The binder covers a mostly helical patch on a bacterial 5'-3'-deoxyribonucleotidase, where leucines lie among charged and polar side chains, with loop residues from both ends of the chain alongside.

Target sequence: MEEKSIRRKKRVFVDMDNVLVDFQSGLDLQSDEIKKEYEGHLDEIPGLFAEMKPMPGAIEAMHTLQEHFDLYILSTAPWKNPSAWSDKVKWVTRYLDDVFHKRMVITHCKNLCKGDYLIDDRGKNGTSEFEGKWIQFGNNEFPDWESVVNYLLRQELCW

Starting minibinder, 63 residues: SEEAEEDEEEEEEALELAEEVRRIYRKAFKSGKYSEAALNALVPLFHAVFVAIREVRERLARQ

All structures and binding effects here are computed from modelled interfaces rather than measured. Each change is made to the parent sequence, meaning the best binder so far.

## Variant 1: Tyr25Leu

Tyr25, in the binder's first helix, rests against target Arg154, Leu157 and Cys158. Tyr25Leu is predicted to leave the binder holding the target much less tightly. No reliable pose emerges, but leucine may be too small to replace the ring across all three residues.

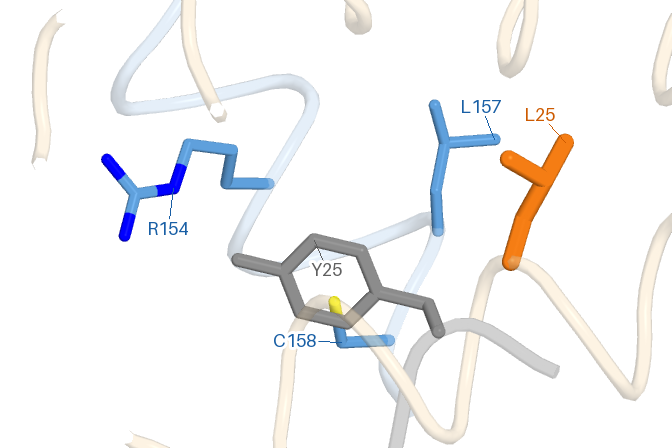
Tyr25Leu, with the old side chain gray, the new one orange, and target Arg154, Leu157 and Cys158 blue. The close-ups each come from a single predicted structure, whose polar contacts are dashed; the discussion ignores those that don't recur across predictions.

## Variant 2: Tyr25Arg

The same tyrosine becomes a long, positively charged residue. Per the model, Tyr25Arg sharply lowers affinity. The binder's placement is uncertain; plausibly it misses the ring, and target Arg154 repels the new charge.

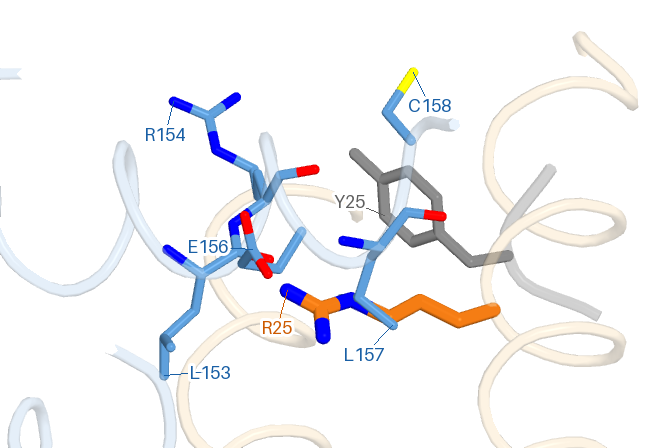
Tyr25Arg laid onto the parent's pose, near target Arg154, Leu157 and Cys158.

## Variant 3: Val43Ala

Val43, in the binder's second helix, sits against target Leu153. The Val43Ala form is predicted to grip far less tightly. There is no dependable pose, though losing two methyl groups could leave a gap in the hydrophobic contact.

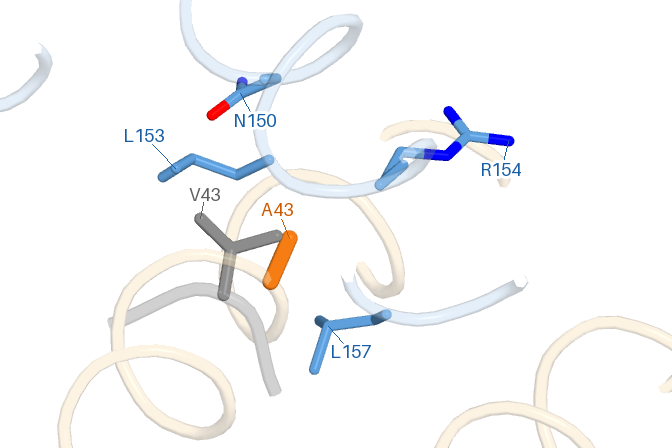
Val43Ala beside target Asn150, Leu153, Arg154 and Leu157.

## Variant 4: Asn40Trp

The binder's Asn40, also in helix two, hydrogen-bonds to target Arg154. If Asn40Trp were made, binding would be expected to suffer. The model settles on no clear arrangement, and the bulky indole probably cannot reproduce the small amide's bond.

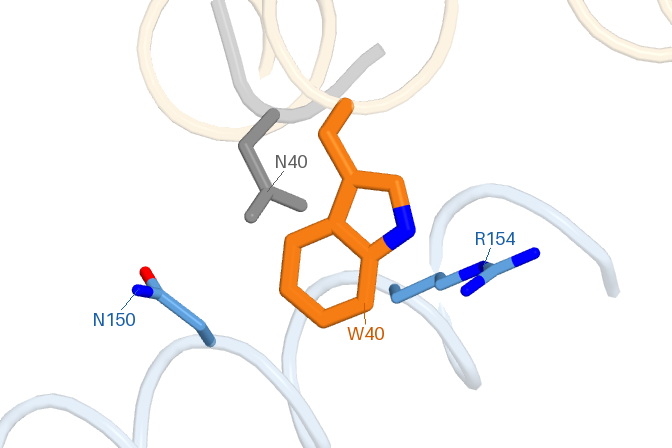
Asn40Trp beside target Asn150 and Arg154.

## Variant 5: Arg22Glu

Arg22, in the binder's first helix, touches target Leu157 and hydrogen-bonds to the Glu156 backbone, close to the target's like-charged Arg7. Arg22Glu is predicted to bind less avidly than the parent sequence. Its pose is unresolved. Glutamate cannot donate that hydrogen bond, which may outweigh any relief from repulsion.

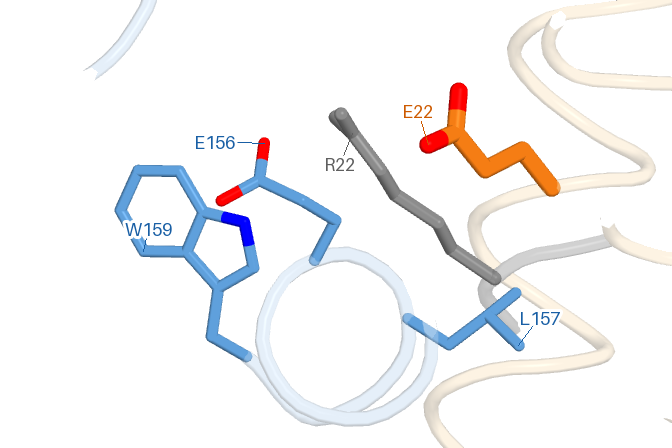
Arg22Glu laid onto the parent's pose, near target Glu156, Leu157 and Trp159.

## Variant 6: Pro44Ile

Pro44 lies in the binder's second helix and has no consistent contact with the target. Carrying Pro44Ile, the modelled complex appears far more stable, and this becomes the parent sequence.

Ile44 makes no consistent contact either, but binder Asn40 gains a hydrogen bond to target Asn150, and binder Val43 reaches target Leu157. Proline lacks the backbone NH that would bond to the preceding turn, so replacing it probably regularizes the helix and seats its neighbours better.

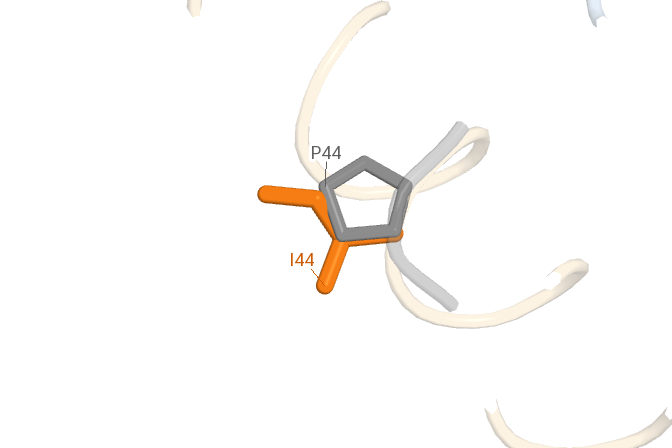
Pro44Ile, with no target residue close enough to draw.

## Variant 7: Tyr25Phe

This change removes the hydroxyl from the ring lying on target Arg154, Leu157 and Cys158. Tyr25Phe is predicted to leave binding much weaker. Phe25 only grazes target Leu157, while binder Arg22 trades its backbone bond at target Glu156 for a salt bridge and leaves Leu157. The hydroxyl may help position the ring.

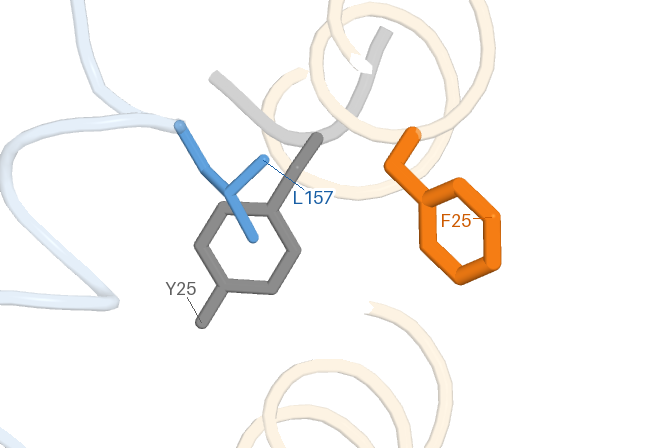
Tyr25Phe near target Leu157, with the old binder laid onto the new pose.

## Variant 8: Ala18Arg

Ala18, in the binder's first helix, has no regular partner on the target. Per the model, Ala18Arg greatly lowers affinity. The arginine forms a salt bridge and a backbone hydrogen bond with target Glu156 but approaches target Arg7. The binder shifts, and its Arg22 and Tyr25 both lose target Leu157, which probably costs more than the new bonds repay.

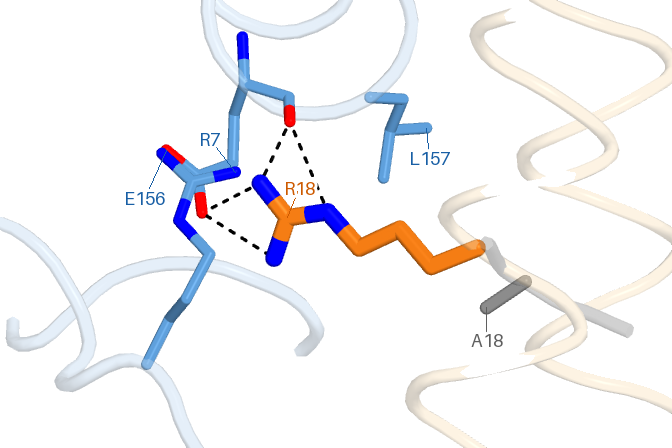
Ala18Arg beside target Arg7, Glu156 and Leu157.

## Variant 9: Phe50Gln

Phe50, in the binder's second helix, lies across target Glu67 and His68. The Phe50Gln form is expected to grip far less tightly. No trustworthy pose results; a flexible polar amide is presumably a poor substitute for a broad aromatic face.

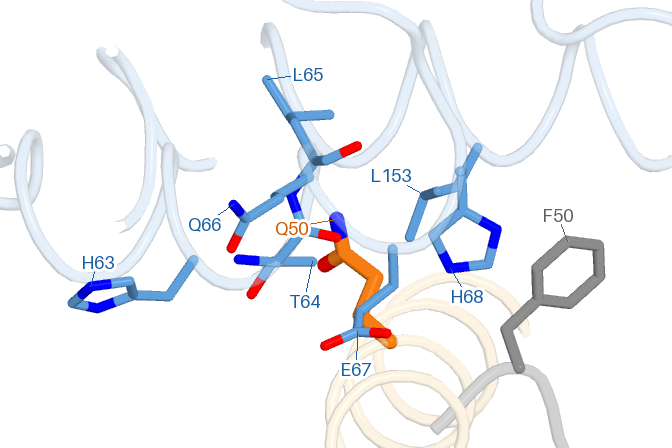
Phe50Gln laid onto the parent's pose, near target Thr64, Glu67 and His68.

## Variant 10: Glu36Ala

Glu36, in the binder's second helix, forms a salt bridge with target Arg154. With Glu36Ala, predicted binding is compromised. Ala36 makes a backbone hydrogen bond to that arginine, but the charge pair is gone, and binder Asn40 loses its bonds to target Asn150 and Arg154. The acid may organize this polar cluster.

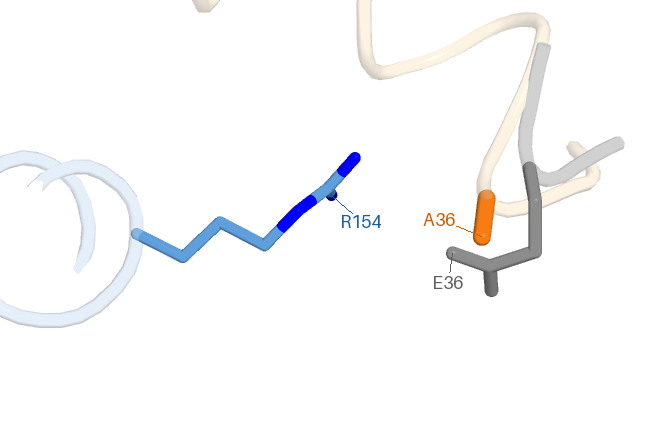
Glu36Ala beside target Arg154.

## Variant 11: Phe50Leu

Here the ring against target Glu67 and His68 becomes a smaller nonpolar group. Phe50Leu is predicted to bind much less avidly than the parent sequence. Leucine keeps only target His68. Together with the glutamine result, this suggests that the ring's size and shape matter beyond hydrophobicity.

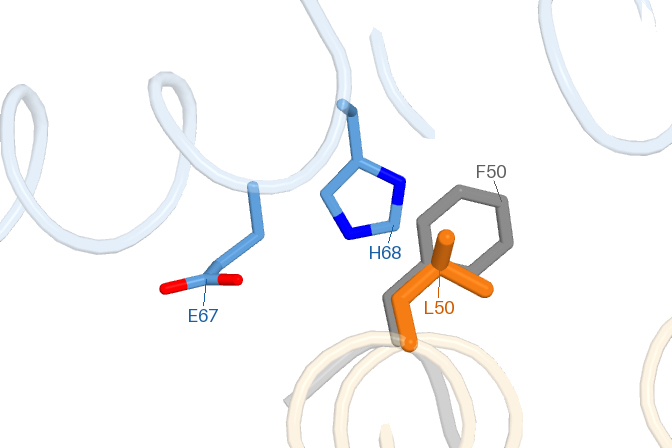
Phe50Leu beside target Glu67 and His68.

## Variant 12: Phe46Trp

Phe46, in the binder's second helix, spans target His68, Glu156 and Leu157. Carrying Phe46Trp, the modelled complex appears less stable. Tryptophan keeps those partners and adds target Leu153, so the contacts do not explain the loss, though the larger ring may fit with strain.

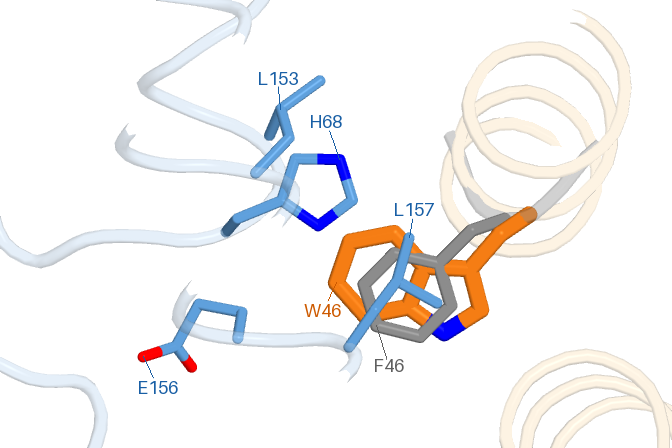
Phe46Trp among target His68, Leu153, Glu156 and Leu157.

## Variant 13: His47Ala

His47, in the binder's second helix, touches target Thr64, Glu67 and His68, hydrogen-bonding to the last. His47Ala is expected to leave the binder far more loosely attached. Alanine only brushes target Leu153, the pose shifts, and binder Asn40 loses its bond to target Arg154. Histidine probably fixes the helix's position through both shape and hydrogen bonding.

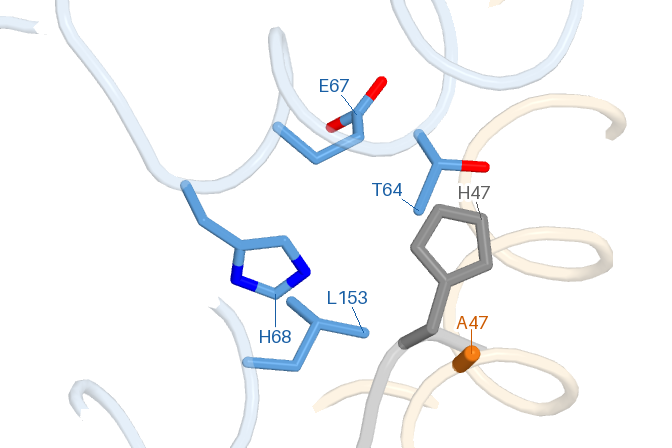
His47Ala beside target Thr64, Glu67, His68 and Leu153.

## Variant 14: Val43Ile

In the parent sequence, Val43 contacts target Leu153 and Leu157. Per the model, Val43Ile lowers affinity substantially. Isoleucine keeps both and adds target Arg154, but binder Asn40 loses its bond to target Asn150, and binder His47 its packing against target His68. Since alanine also fares badly, the space seems sized for valine.

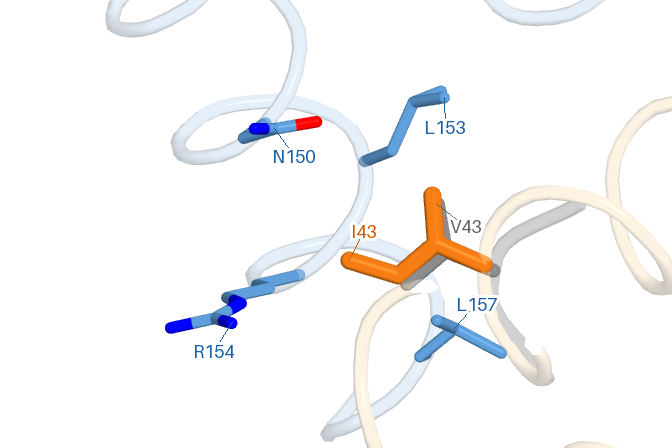
Val43Ile beside target Asn150, Leu153, Arg154 and Leu157.

## Variant 15: Phe29Leu

Phe29, in the binder's first helix, makes no lasting target contact. The Phe29Leu form is predicted to grip more tightly, and the change joins Pro44Ile in the parent sequence.

Leu29 only skims target Cys158. However, binder Glu19 and Arg22 now lean on target Arg7, and binder Arg26 hydrogen-bonds to the backbone of target Leu157, although Arg22 leaves target Trp159. The smaller side chain may let the helix settle more favorably.

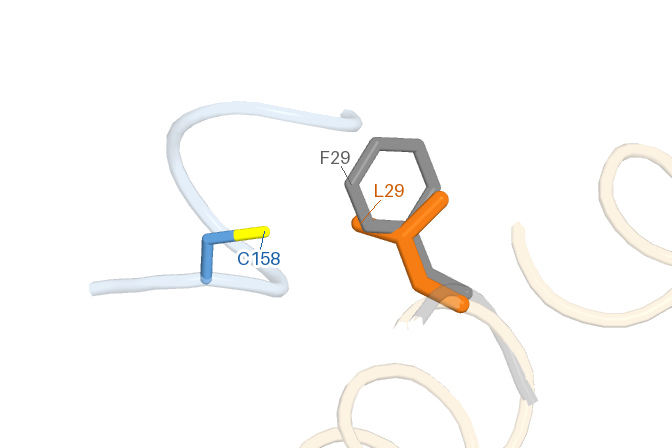
Phe29Leu beside target Cys158.

## Variant 16: Tyr25Phe

The hydroxyl is removed again, now with Leu29 present and Tyr25 still on target Arg154, Leu157 and Cys158. If Tyr25Phe were made here, binding would be expected to suffer badly. The ring keeps all three partners this time, but binder Glu19 and Arg22 lose their packing against target Arg7, and Glu19 its salt bridge. The hydroxyl seems to matter in both backgrounds, for reasons its own contacts do not reveal.

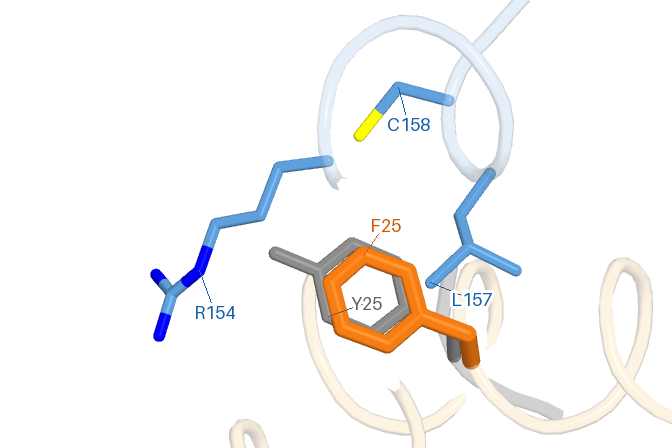
Tyr25Phe beside target Arg154, Leu157 and Cys158.

## Variant 17: Glu36Asp

This change shortens the acid paired with target Arg154. Glu36Asp is predicted to bind about as well as the parent sequence, which keeps Glu36. Aspartate retains the salt bridge and adds a backbone hydrogen bond to the same arginine. Set against alanine, this suggests that charge matters more than length.

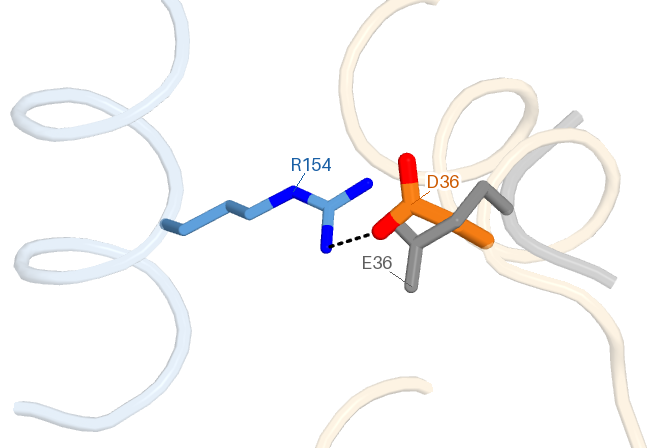
Glu36Asp beside target Arg154.

## What the target wants

The best design is Pro44Ile + Phe29Leu, predicted to bind far better than the start.

Final sequence: SEEAEEDEEEEEEALELAEEVRRIYRKALKSGKYSEAALNALVILFHAVFVAIREVRERLARQ

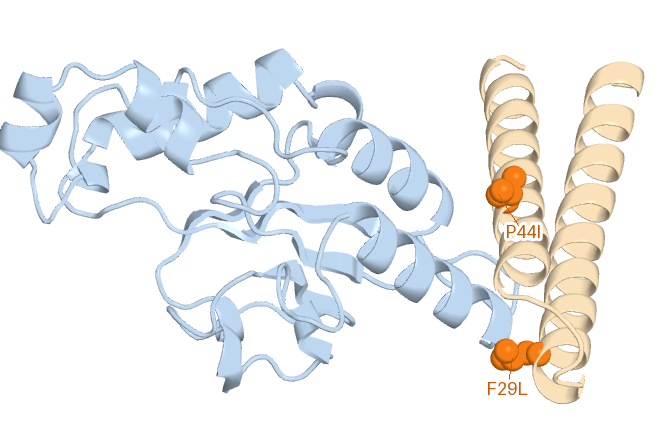
The final complex, with the target pale blue, the binder pale orange, and binder Leu29 and Ile44 as orange spheres.

The predictions favor a closely fitted core, with binder Tyr25, Val43 and Phe46 around target Leu153 and Leu157, and binder His47 and Phe50 against target Glu67 and His68. That means tyrosine with its hydroxyl at 25, a valine-sized group at 43, phenyl rings at 46 and 50, and a hydrogen-bonding ring at 47. Around this core, they favor an acid at 36 and a small amide at 40 for target Arg154, and arginine at 22 for the backbone of target Glu156.

The predicted gains come from positions that hardly touch the target: replacing a proline within a helix and trimming a peripheral ring. The models disfavor shrinking or enlarging the core side chains, stripping target Arg154 of its polar partners, and adding a salt bridge at the expense of packing on target Leu157.